Q: What is the starting design, and how does it sit on its target?

A: It is a 72-residue minibinder against a DUF924 family protein from Lampropedia aestuarii. All structures and binding outcomes here come from computation, and none is an experimental measurement.

Target: MPAQAQAMVDFWLAAGPEKWFSKDEQFDALLRESFWEAHFAAARREYDDWLQQPLSALALILLLDQYPRNSFRDTAHMFATDALALHYAHLALEAGLDQQVQAPLRLFFYLPLMHAENLPDQEHCVALCEKLQSNSLAFAIEHRDIIAQFGRFPHRNPQLLRTTTAQEQAYLDAGGFAG

Starting binder: FRFDDDDDDDYYNLLLDKFNRRAPGLTPRQREFVLFKLDMYRMYRRYRRQNGLDVDDFDFDDDDDDYLAAFS

Modelled complex:
Amino acid sequence: MPAQAQAMVDFWLAAGPEKWFSKDEQFDALLRESFWEAHFAAARREYDDWLQQPLSALALILLLDQYPRNSFRDTAHMFATDALALHYAHLALEAGLDQQVQAPLRLFFYLPLMHAENLPDQEHCVALCEKLQSNSLAFAIEHRDIIAQFGRFPHRNPQLLRTTTAQEQAYLDAGGFAG
Amino acid sequence: FRFDDDDDDDYYNLLLDKFNRRAPGLTPRQREFVLFKLDMYRMYRRYRRQNGLDVDDFDFDDDDDDYLAAFS
């Protein structure tokens, strides 16, 4: 496995769920600084060959889907590499790479699909999360229902300079998913 | 049915007990999120121990309101 891919996987596993699913400014800063070059190299598609192995494919997806969410919070760049992450996730899933990692990591192959602003990928994510032994299914269903209703995630509109419709605003005002 | 390790099961049950004492003060989405984090932590702890690695204790974050950036 490439040394940089190993470094990303090791960093992510050392962090654990308390860092993965919370806001932590120290963790965000350390992640941002440690993998800045790797994120942009992945965005330039310098790491396509990381798809050859399960853990290096996971590292590639993390660099494009999760890294920006921690490193570029509340900016448009938070979502900027989602399309490439999604494409790599599709390739990894077609090769069965998600089934070759242990359970706590497997979810991260599916998050690019959960993040996709199209219904087919959302339905695929729900099906995959039904097989997980975690409460991720509730979140997958919530994301799928948002896309079924609006075709996009209204909570992203401010960061993406997208005009929020009256129906989207009503959803957000009623306590809808805000990210 | 048996989990991976008796110490892991005992610790997970301790965390569930702490959660159950706090649950009445949480919204439904907050409860789903905390349960999700506990399930992820249980799998993570098992993974770390199976690979000979130490695991920090799980800390409930009282200020962790519906923060779901990983799912954004």

The binder's second helix lies across a largely nonpolar patch that includes target L13, P17, W20, F21, P104 and F139. Its C-terminal loop reaches target K23, R73 and H155, tucking binder F71 among hydrophobic side chains. Each design is compared with the reference, the best so far, and its substitutions carry forward only if it is superior.

Q: Binder Q50, in the second helix, hydrogen-bonds to target Q102. What does Q50R do?

A: The score is about the same. Arginine finds no lasting partner, and binder F71 loses contact with target F21. The original hydrogen bond seems dispensable.

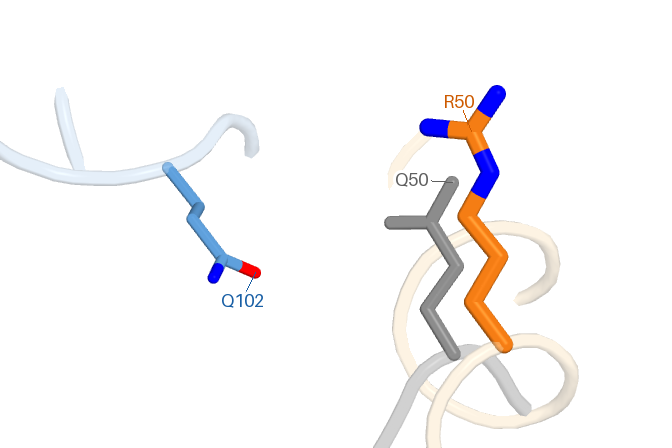
Close-up of Q50R near target Q102, with the old side chain gray, the new one orange and target residues blue. These views use one predicted model apiece and draw its polar contacts as dashes; the text counts only contacts that most of the models share.

Q: What about Y12E, in the first helix, where the tyrosine has no stable contact with the target?

A: This design is level with the reference. Glutamate makes no contact either. Elsewhere, binder Y41 gains target P17 and E18, binder N51 bonds to target Q102, and binder D59 loses its bond to target E18, with little net effect.

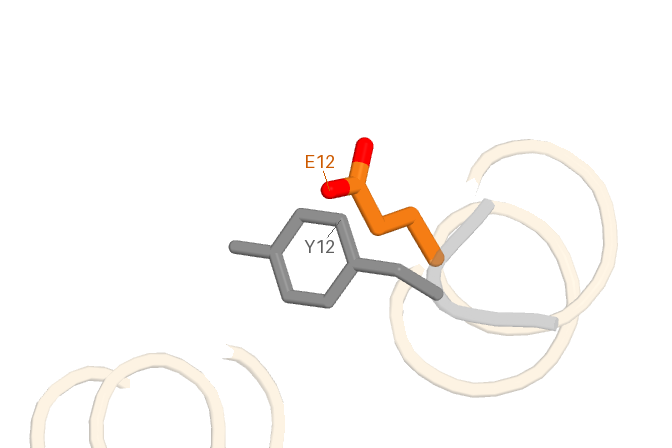
Close-up of Y12E, with no target residue near enough to draw.

Q: Binder E32, in the second helix, hydrogen-bonds to target N135. How does E32N fare?

A: It roughly ties. Asparagine gives up that bond and rests against target A138 and F139, while binder N51 gains a bond to target Q102. The negative charge appears unnecessary.

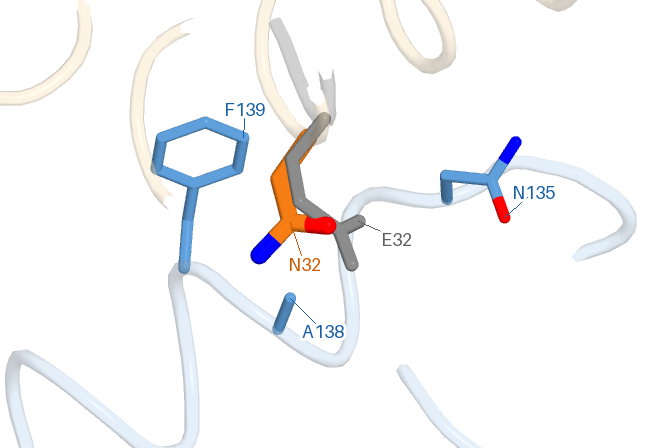
Close-up of E32N with target N135, A138 and F139.

Q: On the same helix, binder Y41 only grazes target P17. And Y41N?

A: The score hardly moves. Asparagine also just brushes that proline, suggesting that the ring adds little at this edge of the interface.

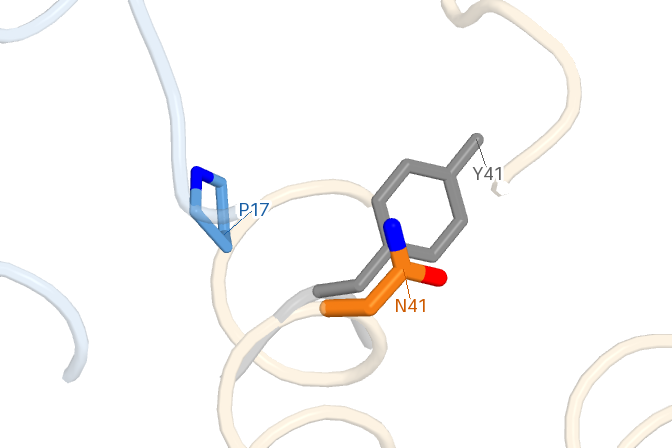
Close-up of Y41N with target P17.

Q: Y44V replaces a helix tyrosine that hydrogen-bonds to the backbone of target L13 and lies against L13, G16, P17 and W20. What happens?

A: The design is far inferior by the score. Valine touches target P17, W20 and P104, but loses L13, G16 and the hydrogen bond. It probably lacks the reach of tyrosine, whose ring covers this surface while its hydroxyl can meet the backbone.

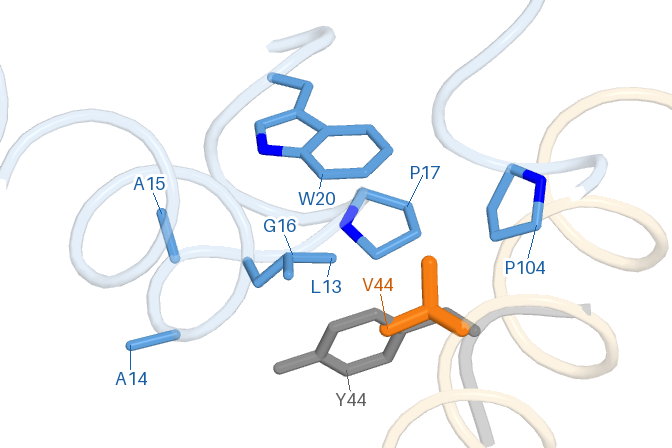
Close-up of Y44V with target L13, G16, P17, W20 and P104.

Q: Next come Y47K and D66A together. Binder Y47, in the helix, sits against target L13, Q102 and P104, while binder D66, in the loop, skims target G179.

A: By the score, the pair is far inferior. No reliable binding arrangement is predicted, so there are no new contacts to read. Trading a broad ring for a charged, flexible chain is a plausible cause, but D66A cannot be excluded.

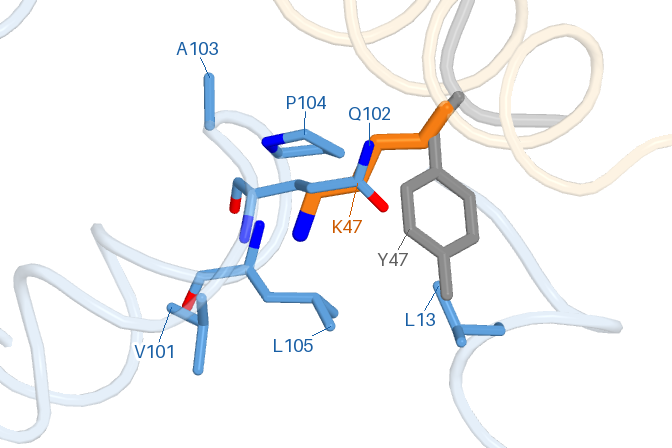
Close-up of Y47K, laid onto the earlier design's pose, with target L13, Q102 and P104.

Q: Binder F36, midway along the helix, touches target F21, L107, N135, S136 and F139. What comes of F36L?

A: It is superior by the score and becomes the reference. Leucine keeps target N135, S136 and F139 while releasing F21 and L107. Binder F71 now reaches target L107, binder E32 meets target F139, and binder L35 meets target N135. The smaller hydrophobic side chain may let its neighbors settle closer.

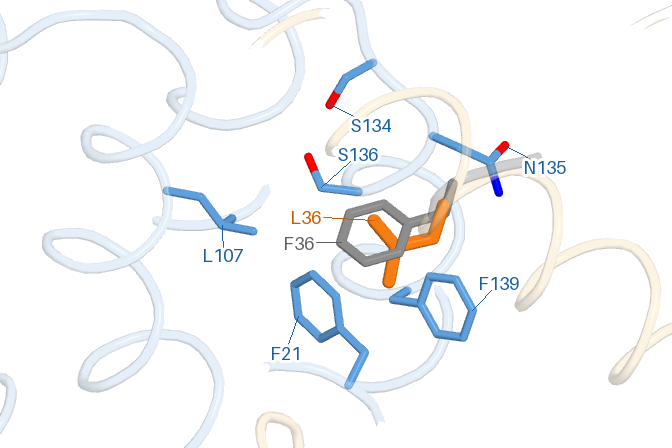
Close-up of F36L with target F21, L107, N135, S136 and F139.

Q: Binder R29, early in that helix, forms a salt bridge with target E142 and a hydrogen bond to the backbone of target G175. How does R29L compare?

A: It comes out far inferior. Leucine leans on target F139 and F177, but both polar links disappear, and binder F71 loses side-chain contact with target H143. Nonpolar contact apparently cannot replace a long, positive side chain facing an acid and a backbone carbonyl.

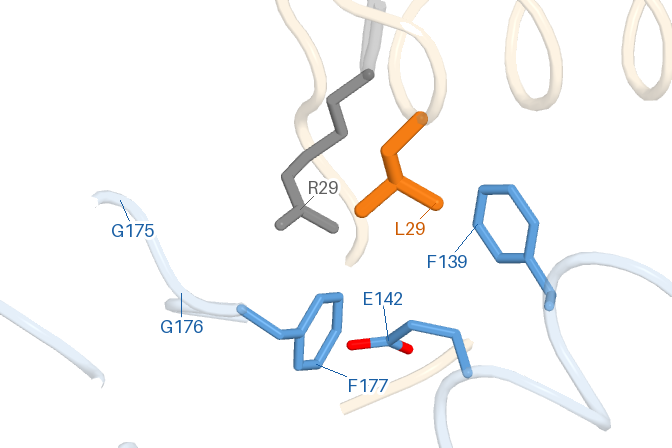
Close-up of R29L with target F139, E142, G175 and F177.

Q: And L35T, where the helix leucine rests against target N135?

A: The score marks it inferior. Threonine touches the same residue, so the contacts do not explain the drop. Its branching near the backbone suits helices less well, which may contribute.

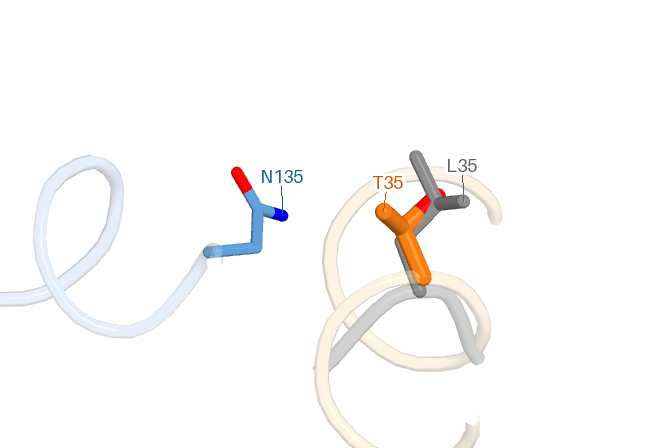
Close-up of L35T with target N135.

Q: L68Q and F71Y both alter the loop. Binder L68 touches target F139. Binder F71 nestles among target F21, L107, L111, M114, F139 and H143, its backbone bonding to H143. What results?

A: Together they are inferior to the reference. Glutamine holds no persistent contact, while tyrosine keeps everything except target L107. Both add polarity to a greasy region, and either could be responsible.

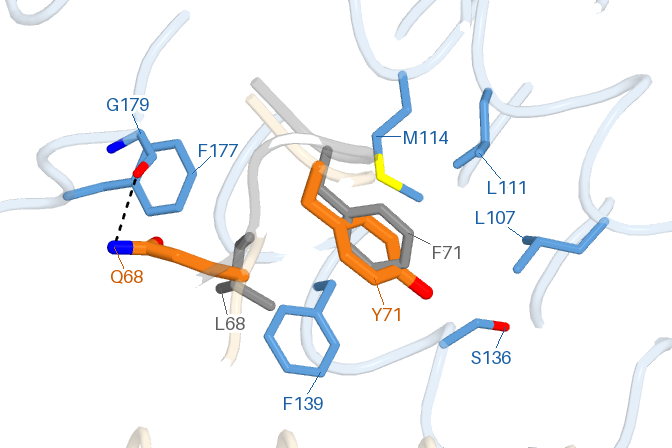
Close-up of L68Q and F71Y with target L107, L111, M114 and F139.

Q: In the reference, binder F33 extends from the helix to target F21. What does F33Q give?

A: An inferior design by the score. Glutamine touches target F139 instead of F21. A polar amide is probably a poorer partner than phenylalanine for these aromatic rings.

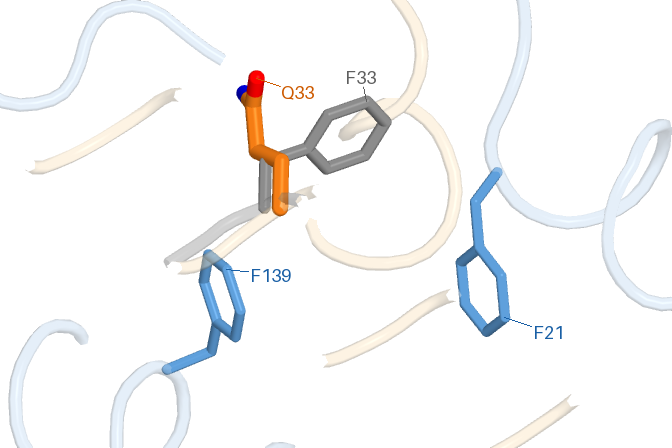
Close-up of F33Q with target F21 and F139.

Q: Take D65N with Y67S, both in the loop. Binder D65 has no regular partner, and binder Y67 lies against target K23 and R73, hydrogen-bonding to R73.

A: This design is superior by the score, so both substitutions join F36L in the reference. Binder N65 makes a backbone-to-backbone hydrogen bond with target K23. Binder S67 makes another with target F21, touches S22 and K23, and still bonds to R73. Binder S72 gains a bond to target H155, though binder F71 loses side-chain contact with target H143. The loop may now fit closely enough for backbone pairing, but neither substitution can be credited alone.

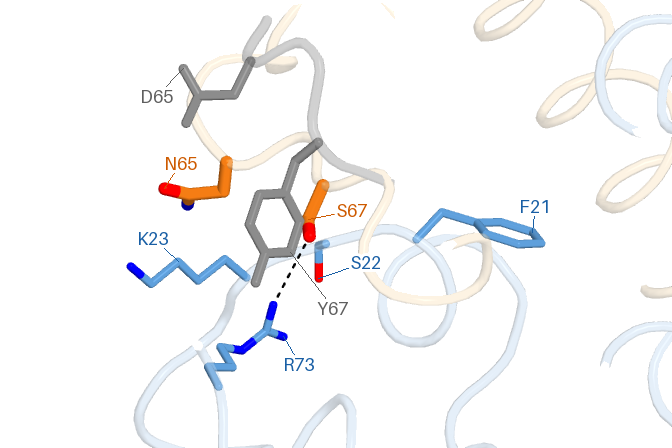
Close-up of D65N and Y67S with target F21, S22, K23 and R73.

Q: What does E32N do in this reference, where binder E32 bonds to target N135 through both backbone and side chain, and touches target A138 and F139?

A: Again the score is essentially unchanged. Asparagine keeps all but the side-chain bond, which seems to matter little.

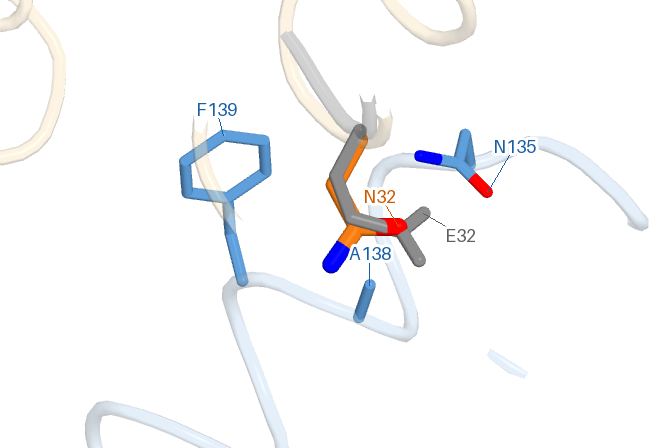
Close-up of E32N with target N135, A138 and F139.

Q: What about L35P with F71Q? Binder L35 meets target N135, and binder F71 sits among target F21, L107, L111, M114 and F139, with its backbone bond to H143.

A: The combination is far inferior, and the prediction settles on no dependable pose. Proline can disrupt a helix, and glutamine puts a polar group in a hydrophobic pocket, so either or both could explain it.

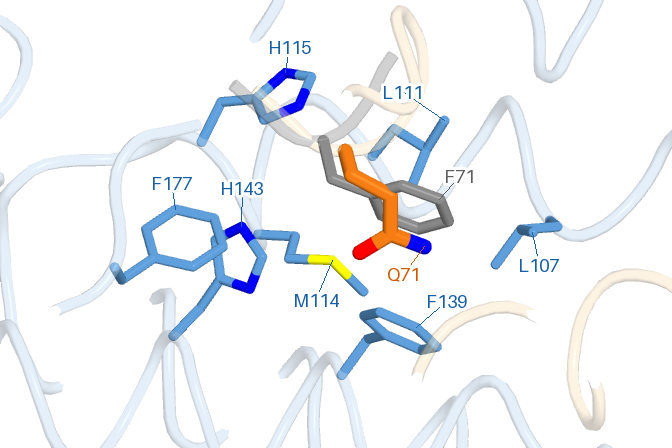
Close-up of F71Q with target L107, L111, M114, F139 and H143.

Q: Now Q50R is paired with S72A. Binder Q50 has no consistent contact here. Terminal S72 bonds through its backbone to target H155 and R156, adds a side-chain bond to H155, and touches G179.

A: The score cannot separate this design from the reference. Arginine stays unengaged, and alanine retains only the backbone bonds, suggesting that the serine hydroxyl is optional.

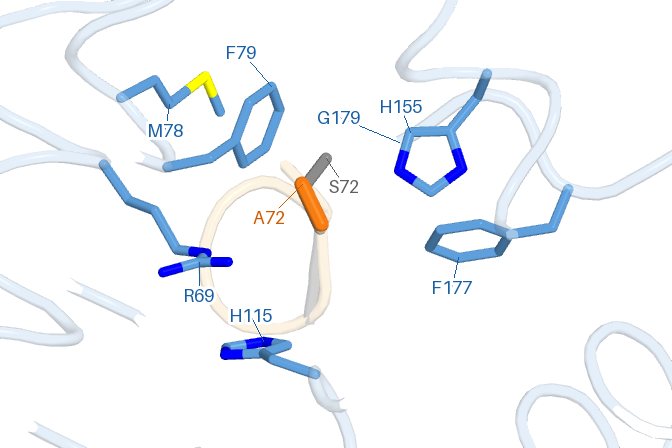
Close-up of S72A with target R69, H115, H155 and G179.

Q: How do Y47R and S67G fare? Binder Y47 covers target L13, Q102 and P104. Binder S67 pairs with the backbone of target F21, touches S22 and K23, and bonds to R73.

A: They are far inferior by the score. Arginine retains only target Q102, and glycine merely brushes target F21, S22 and K23. Binder N65 loses its backbone pairing, and binder S72 its side-chain bond. Lost ring contact and a floppier loop are both plausible causes.

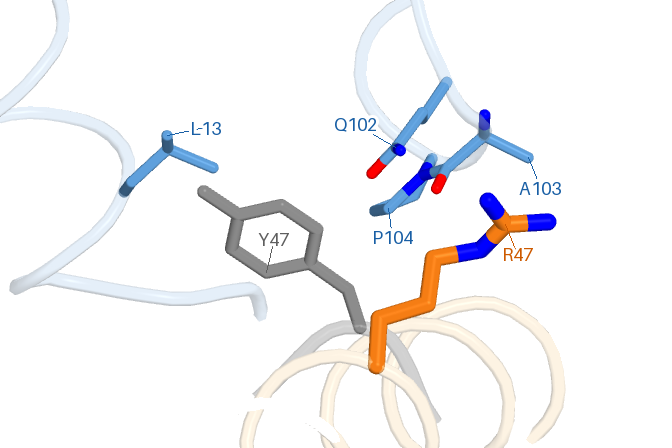
Close-up of Y47R with target L13, Q102, A103 and P104.

Q: And Y44F with F71M? Binder Y44 now bonds to the backbone of target L13 and A14 and touches G16 and P17. Binder F71 occupies its hydrophobic pocket.

A: The score puts this design far below the reference. Phenylalanine contacts target L13, G16, P17 and W20 but lacks the hydrogen bonds. Methionine keeps target M114, F139 and the H143 bond, losing F21, L107 and L111. Binder D59 also approaches the like-charged target E18, and binder S72 loses its side-chain bond. Staying hydrophobic appears insufficient at one or both positions.

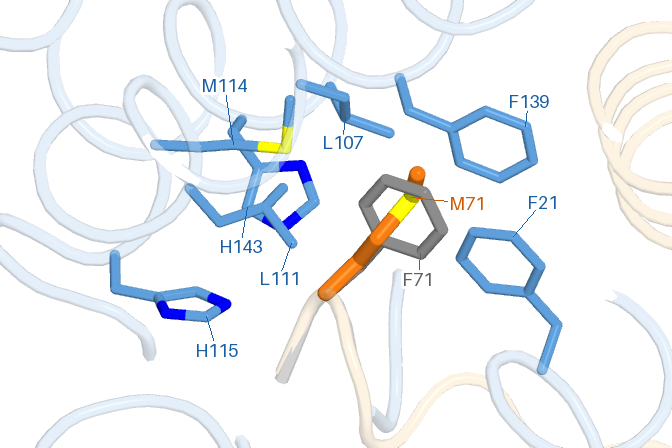
Close-up of F71M with target F21, L107, L111, M114 and F139.

Q: Consider R29V with A70Q. Binder R29 holds target E142 and G175, while binder A70, in the loop, touches target F21 and bonds through its backbone to Q66 and H115.

A: By the score, this pair is inferior. Valine touches only target F177. Glutamine keeps the backbone bonds, contacts target W20 and Q66, and adds a bond to target N70. Binder E32 loses its bonds to target N135 and sits near the like-charged target E142. Losing the arginine is a likely cost, as with R29L, although A70Q's share is unknown.

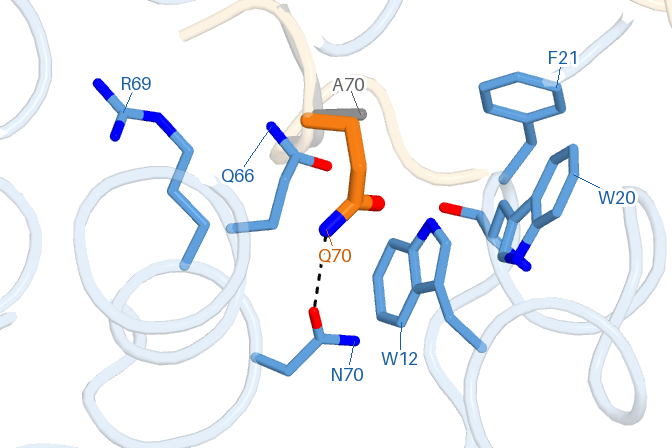
Close-up of A70Q with target W20, F21, Q66 and N70.

Q: Which design is best overall?

A: The one carrying F36L, D65N and Y67S. It is superior to the start by the score, and its interface is predicted with confidence, though whether it really binds is unknown.

Final binder: FRFDDDDDDDYYNLLLDKFNRRAPGLTPRQREFVLLKLDMYRMYRRYRRQNGLDVDDFDFDDDDNDSLAAFS

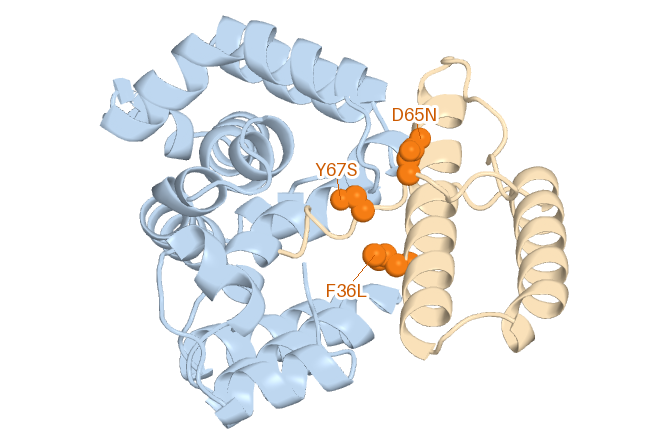
The whole final complex, with the target pale blue, the binder pale orange and side chains that differ from the start as orange spheres.

Q: What does this target want from a binder?

A: Along the helix, the predictions favor arginine at binder position 29, facing target E142, and tyrosine at 44, reaching the backbone around target L13. They prefer phenylalanine to glutamine at 33, leucine to threonine at 35, and leucine to phenylalanine at 36. Binder M40 and M43 contribute hydrophobic contacts but are untested. Tyrosine at 47 looks worth keeping, although it changes only alongside other substitutions.

In the loop, the evidence also comes from pairs. It favors binder N65 with S67 for backbone pairing along target F21 to K23, and L68 with F71 for the hydrophobic region around target F139. Binder positions 70 and 72 supply backbone hydrogen bonds, while 12, 32, 41, 50 and 72 tolerate the replacements tried.

The predictions argue against nonpolar replacements for binder R29 and against shrinking Y44. More tentatively, they discourage positive charge at 47, proline within the helix, glycine at 67, and polar or more slender side chains at 71.